# Designing a minibinder against a glycosyltransferase

The target is a glycosyltransferase from Enterobacteriaceae.

Target sequence: MNILHVTNTISEGGVESFLLQLLPQLNRHHKCSLFVLNKNKIDMASMFMNNGVPVIHNKYKSIYNPLVVLHLFGIAKNYDVIHSHLFPTQYYTAVLKLLFLFTNKKIKFVTTEHCTTNKRRRPLFKLIEKLVYSSYNKIIGVSDAATQNLKKWIDISDNKVVTIHNGIDIRSILSASSYSKATFGIPEEQFVLCMTARFFEQKDHSSLIKAMQFLPDNIVLLLIGSGNKFEESIKLCETLKLQNRIKFLGRRRDVYSIIKLADICILSTHYEGFPVSILEYFCAGKPVIATNVDGVNEMLDDSSLLCNPNDPHDLACKILNLSMDNNKMNKESERNRMIIEKYSLENMTENYLQIYECLFEQLK

Starting binder: SELEELRAQFREFADKLEKRAARELDGEDLEMVRFFSSLLRIFASVDIESERDDRDYIRQIKRILSEQNAWLDEE

Folding the sequences together gives this model.
Amino acid sequence: MNILHVTNTISEGGVESFLLQLLPQLNRHHKCSLFVLNKNKIDMASMFMNNGVPVIHNKYKSIYNPLVVLHLFGIAKNYDVIHSHLFPTQYYTAVLKLLFLFTNKKIKFVTTEHCTTNKRRRPLFKLIEKLVYSSYNKIIGVSDAATQNLKKWIDISDNKVVTIHNGIDIRSILSASSYSKATFGIPEEQFVLCMTARFFEQKDHSSLIKAMQFLPDNIVLLLIGSGNKFEESIKLCETLKLQNRIKFLGRRRDVYSIIKLADICILSTHYEGFPVSILEYFCAGKPVIATNVDGVNEMLDDSSLLCNPNDPHDLACKILNLSMDNNKMNKESERNRMIIEKYSLENMTENYLQIYECLFEQLK
Amino acid sequence: SELEELRAQFREFADKLEKRAARELDGEDLEMVRFFSSLLRIFASVDIESERDDRDYIRQIKRILSEQNAWLDEE
Repeated sequence: MNILHVTNTISEGGVESFLLQLLPQLNRHHKCSLFVLNKNKIDMASMFMNNGVPVIHNKYKSIYNPLVVLHLFGIAKNYDVIHSHLFPTQYYTAVLKLLFLFTNKKIKFVTTEHCTTNKRRRPLFKLIEKLVYSSYNKIIGVSDAATQNLKKWIDISDNKVVTIHNGIDIRSILSASSYSKATFGIPEEQFVLCMTARFFEQKDHSSLIKAMQFLPDNIVLLLIGSGNKFEESIKLCETLKLQNRIKFLGRRRDVYSIIKLADICILSTHYEGFPVSILEYFCAGKPVIATNVDGVNEMLDDSSLLCNPNDPHDLACKILNLSMDNNKMNKESERNRMIIEKYSLENMTENYLQIYECLFEQLK
Repeated sequence: SELEELRAQFREFADKLEKRAARELDGEDLEMVRFFSSLLRIFASVDIESERDDRDYIRQIKRILSEQNAWLDEE
């Protein structure tokens, strides 16, 4: 079976990382290719090709040039399944189905909803989105929240929509070496927080940095990642005089080893689909505190671990209370190590394969 | 033909949607509506050799378009 995945970019990001984990695994069973709309955001192209996944670039400069649908039409005729990710690819592939509707090609259309909401969920766009989502043979939400919010937004048959949670490479994380606190110049008595995330608008590093003002001096924070908000975050740290307690590590290849060093792992965010970073924290057996938003709150079923959005004081309170409760720390570590088994990359891959194989049997 | 009937319904939807959006939206929102309507107009104009008929999906989409075109007329 030939499967074409369609996405916006292959620069660093959550969906890009999701595809890099999934597509090589799917490629062991079927032929998978990747079409990328933004030919100027292809930093990860060699990673896909080195894993046997061909990358096809859009021939137009603007990702909003409607003639892209005709470029896709010429390519997609060679595939059995077209699988879109994000806007605008979802709109392109919806119209692509209309173009094939009257041909002899029997192509199945699938989409993955990576977020629990978006800016287009407003009345006039509902007309457009009813048409767009009607085009898909199967709709996959990455979380129960993503699935349920889409059903609330538009009238979708229950048999079209399924939740497949994001998965991770558990063995890769477990096999990573452990660091000592001395590796980062951290005294053994200090309590280590970490957050691994891109410094983009979606994430809320600002609230976590501000929260450090309310925490004891023996609590230090490691921030892993980079992005367009990185310098702004450093400036905030300097303004608050927290330079000795917050370490900006930048982009790291040894992220899993650094996560293993932490005592508590944090995700401060404005919105999520089903964050892979929390799964990585779980796999490392770390207690987690995160923002109470859709997609996140189904991963943590204890309100003492969920903080109010944009609330540095509440975040600090949750961190402090957990840091002083060794029994709760141990219970969360054990819980998180146990639950991660259901979020393996292998399980996610098998669930995607079952979708494609079921749709392919309908072609016979 | 059934293809030409569907194309006519999509052209009608695109026209009415753009007119309504021009009154109610501006900036990026209006551009997103115009983007989608441009995609529909490409479908309505491209020369496609018709060889098959997915009658269940076509029936569903025609019903959706009919209801939405009527809704757009009420304003």

All structures and binding effects described here are computed predictions, and none has been measured in a laboratory.

## The second helix and its neighbors

The starting binder is our first reference. Its F43, in the second helix, rests against the target's L98 and L99. True or false: F43R would cost the binder some predicted binding.

True, and the loss is large. The arginine still reaches both leucines and hydrogen-bonds to the backbone of L98, but that probably cannot repay the cost of placing a charge on a greasy surface.

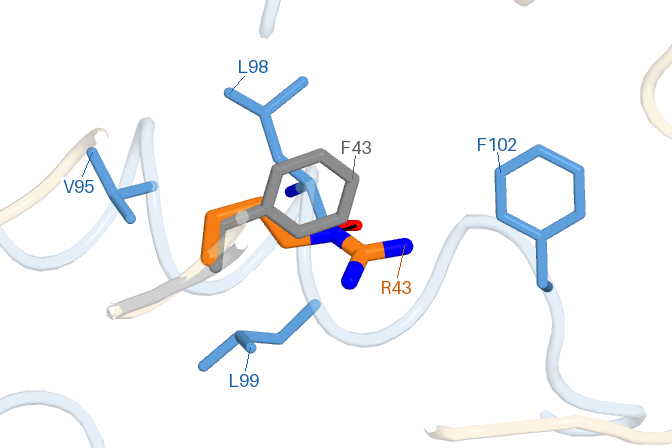
F43R beside target V95, L98, L99 and F102, with the old side chain gray, the new one orange and the target's residues blue. Here and below, any dashes link polar atoms that lie close in one sampled model; only those that persist from model to model count as bonds in the text.

Earlier in that helix, the binder's F35 sits among target Y64, F87, P88, Y91 and Y92. Is F35W predicted to improve on the reference?

No, the two are roughly equal. Tryptophan keeps those neighbors and adds a hydrogen bond to Y92, while binder L39 loses touch with target Y91, perhaps offsetting the gain. The reference stays.

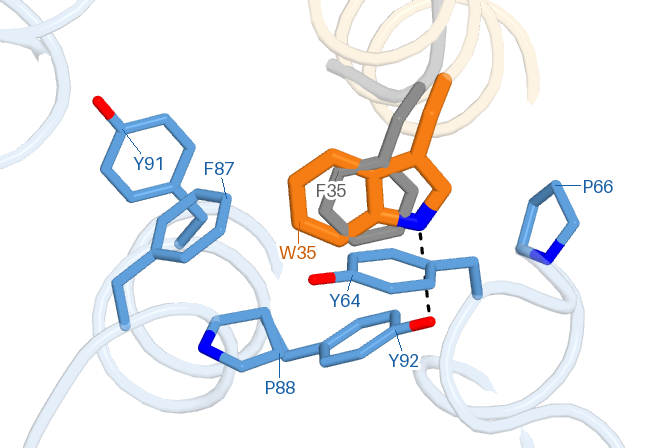
F35W among target Y64, P66, F87, P88, Y91 and Y92.

Binder M32 touches target F87, R120 and F125. The loop residues D47 and D53 have no steady partner, and Q68, in the third helix, hydrogen-bonds to the backbone of target L127. True or false: with M32I+D47Q+D53Y+Q68S, the binder is predicted to bind less well than the reference.

False; it is expected to bind better, and becomes the reference. I32 keeps methionine's partners, Q47 remains free, and S68 touches L127 without the hydrogen bond. Y53 now meets target F102. That added nonpolar contact may help, but the trial cannot apportion credit.

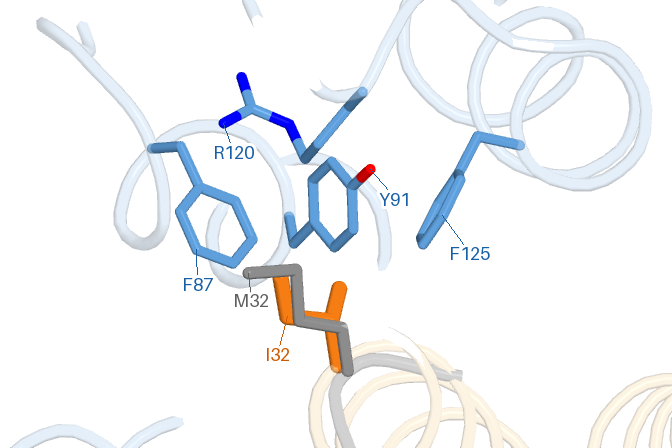
M32I near target F87, Y91, R120 and F125.

In the binder's first helix, L3 touches target F102, and F13 touches L127 and L131. In the second, F35 lies against target Y64, P88, Y91 and Y92, while L40 grazes V95 and L98. True or false: L3R+F13L+F35H+L40N would cost some predicted binding.

True, binding weakens in the model. R3 and N40 keep their predecessors' neighbors, but L13 leaves L127 and only brushes L131. H35 hydrogen-bonds to Y92 and the Y64 backbone while giving up P88 and Y91. Reduced hydrophobic coverage is a plausible cause, though no single mutation can be blamed.

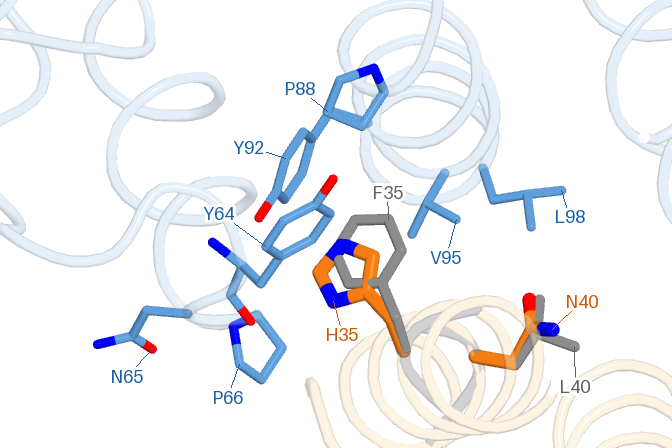
F35H and L40N with target Y64, P66, P88, Y92, V95 and L98.

Binder L39 nestles among target P66, V69, Y91, Y92 and V95, and the loop residue R52 lies near a like charge, target K106. Would you expect L39I+R52Y to be an improvement?

No, the prediction is about level, so the reference stands. I39 keeps the same partners, and Y52 leans on K106. Removing the apparent repulsion brings no net benefit in this pairing, perhaps because solvent already screens the charges.

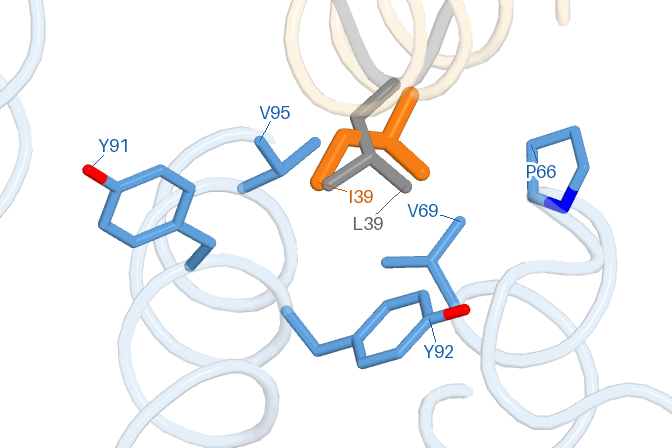
L39I among target P66, V69, Y91, Y92 and V95.

Next to binder F35 and its aromatic cluster, F36 touches target Y91, I128 and V132. True or false: with F35Y+F36I, the modelled binder no longer holds the target as well.

True, it binds less well in the model. Y35 trades Y91 for F87, and I36 no longer reaches V132. The shorter side chain at 36 may leave space unfilled, although the tyrosine could also contribute.

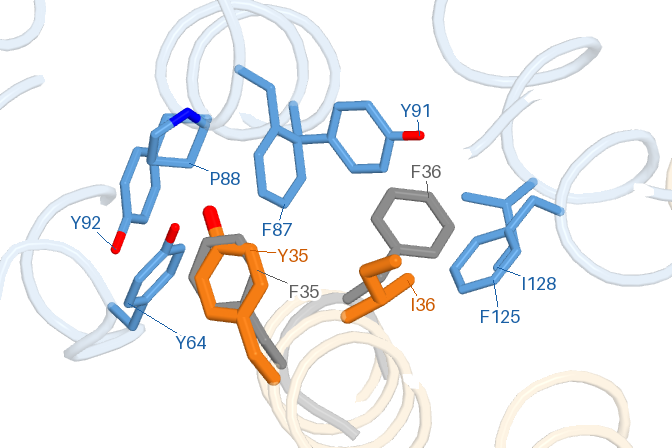
F35Y and F36I with target Y64, F87, P88, Y91, Y92, F125 and I128.

In the current reference, binder F35 touches target Y64, P88, Y91 and Y92. True or false: F35W alone would cost predicted binding in this setting.

False; predicted binding is retained, with no gain to displace the reference. W35 adds P66, F87 and the hydrogen bond to Y92, but binder L39 again loses target Y91, and I32 loses R120. The larger ring seems to gain contacts at its neighbors' expense.

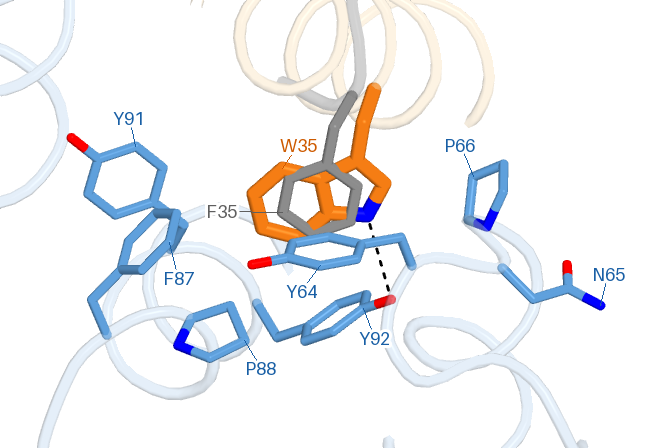
F35W beside target Y64, P66, F87, P88, Y91 and Y92.

Binder V33 touches target F125, and D54, in the loop before the third helix, just grazes target L101. Is V33L+D54L predicted to be an improvement?

No, it is a step backward. L33 spreads across L124, F125 and I128, and L54 settles against L101, though binder I32 loses target R120. The contacts do not explain the decline: touching more of the target is no guarantee of a better prediction.

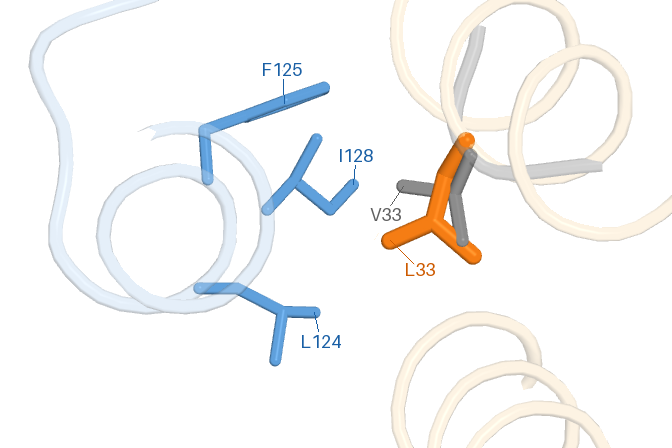
V33L near target L124, F125 and I128.

## The flanking helices and the aromatic core

In the third helix, binder I61 makes only glancing contact with target L131 and S134. True or false: with I61V, predicted binding falls below that of the reference.

False; it is about as good, and the reference is unchanged. Valine sits against L131, as binder F36 now does, while binder F13 and L65 let go of it. The packing appears simply to be redistributed.

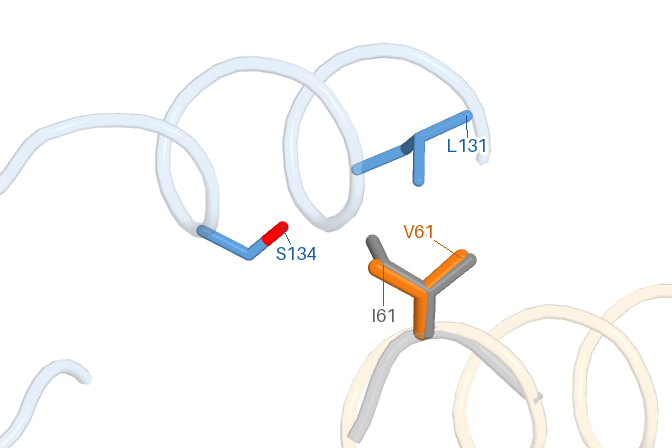
I61V near target L131 and S134.

Binder F10, in the first helix, touches target L98 and L131, and F35 still lies against Y64, P88, Y91 and Y92. True or false: F10M+F35W would cost some predicted binding.

False; the model gains binding, and this becomes the reference. M10 keeps L131, W35 makes its broad contacts and its hydrogen bond to Y92, and binder F36 extends to target V95 and L131. Since F35W alone was level on the same reference, the gain probably comes from F10M or from the pairing. Flexible methionine may let the neighboring side chains settle more closely.

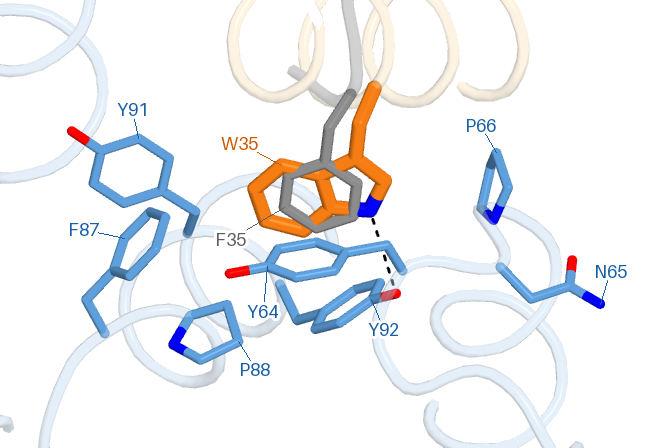
F35W, shown from the F10M+F35W variant, with target Y64, P66, F87, P88, Y91 and Y92.

Binder F13 touches target L127 and L131, while F36 now spans Y91, V95, I128, L131 and V132. Binder S38 meets target P66, and F43 covers L98, L99 and F102. Is F13H+F36L+S38A+F43Y predicted to improve on the reference?

No, it is a large step backward. The complex cannot be modelled with confidence, so there are no new contacts to read. Shrinking one phenylalanine and making two others more polar may undermine the hydrophobic face, but the individual effects are unknown.

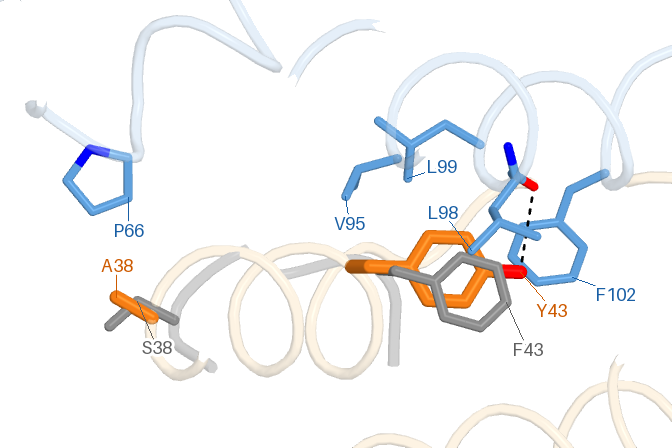
F43Y and S38A with target P66, V95, L98, L99 and F102.

Binder I32 touches target F87 and F125, a helical turn from F36 and its wide hydrophobic patch. True or false: with I32L+F36L, the binder is predicted to bind less well.

True, predicted binding drops. L32 keeps only F87, and L36 only I128. Every variant that replaces F36 has fared worse, which suggests that the ring's reach matters, although it was never mutated alone.

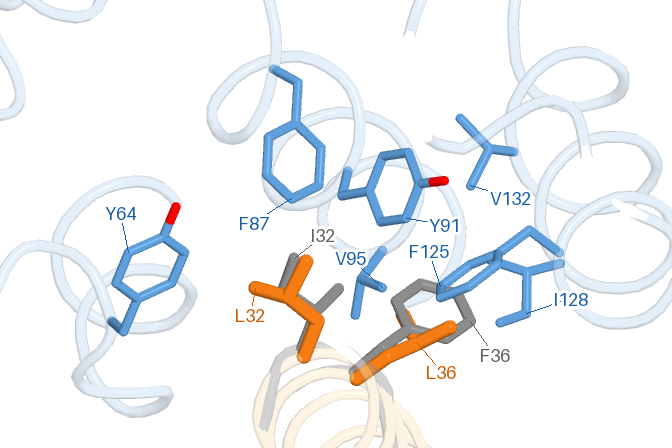
F36L and I32L with target Y64, F87, Y91, V95, F125, I128 and V132.

## Around the target's L101

Binder I58, in the third helix, rests on target L101. True or false: I58V would cost some predicted binding.

False; predicted binding improves, and this variant becomes the reference. Valine keeps L101, while binder M10 gains target L98, L40 gains L131, and I61 loses L98. Removing one methyl group may let the helices seat more comfortably.

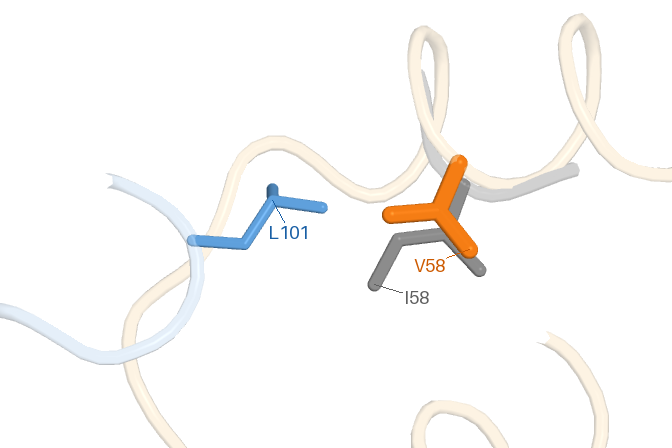
I58V beside target L101.

Binder L6, in the first helix, only skims the same target L101. Would you expect L6W to improve on the reference?

No, the prediction is worse, and the reference stays. Tryptophan reaches L98, L101 and F102, but binder R7 loses target F102, M10 loses L98, and L40 loses L131. The bulky ring probably displaces useful packing, including contacts that appeared with I58V.

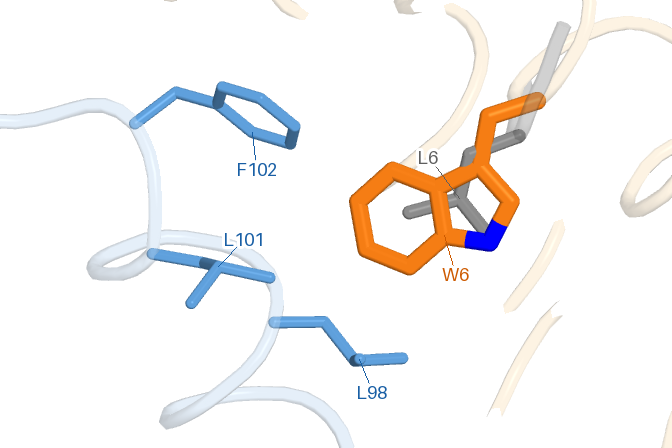
L6W near target L98, L101 and F102.

## What this target wants

The best design carries F10M+M32I+F35W+D47Q+D53Y+I58V+Q68S. It is predicted to bind far better than the start, with a confidently modelled interface.

Final binder: SELEELRAQMREFADKLEKRAARELDGEDLEIVRWFSSLLRIFASVQIESERYDRDYVRQIKRILSESNAWLDEE

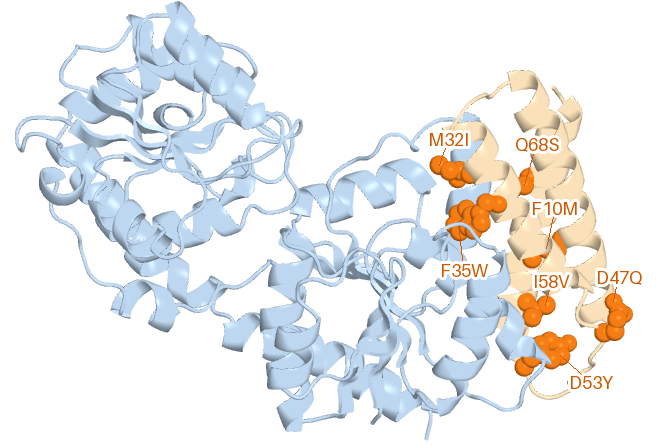
The final complex, with the target pale blue, the binder pale orange and the side chains that differ from the start as orange spheres.

The predictions favor a broad hydrophobic face centered on the binder's second helix. Position 35 takes phenylalanine or tryptophan against the target's cluster of Y64, P88, Y91 and Y92. Phenylalanine is favored at 36, reaching from target Y91 to V132, and at 43, over L98 and L99. Branched aliphatic side chains fill in at 32, 39 and 42, and binder D29 keeps an untested salt bridge to target R122.

On the flanks, the best model keeps F13 against target L127 and L131, with methionine at 10 near L98 and both tyrosine at 53 and valine at 58 against L101. Of these choices, only the valine was tested alone.

The predictions argue against a charge at 43, tryptophan at 6 and, less certainly, smaller or more polar replacements for F13 and F36. They favor side chains that fit alongside their neighbors over those that merely add contacts.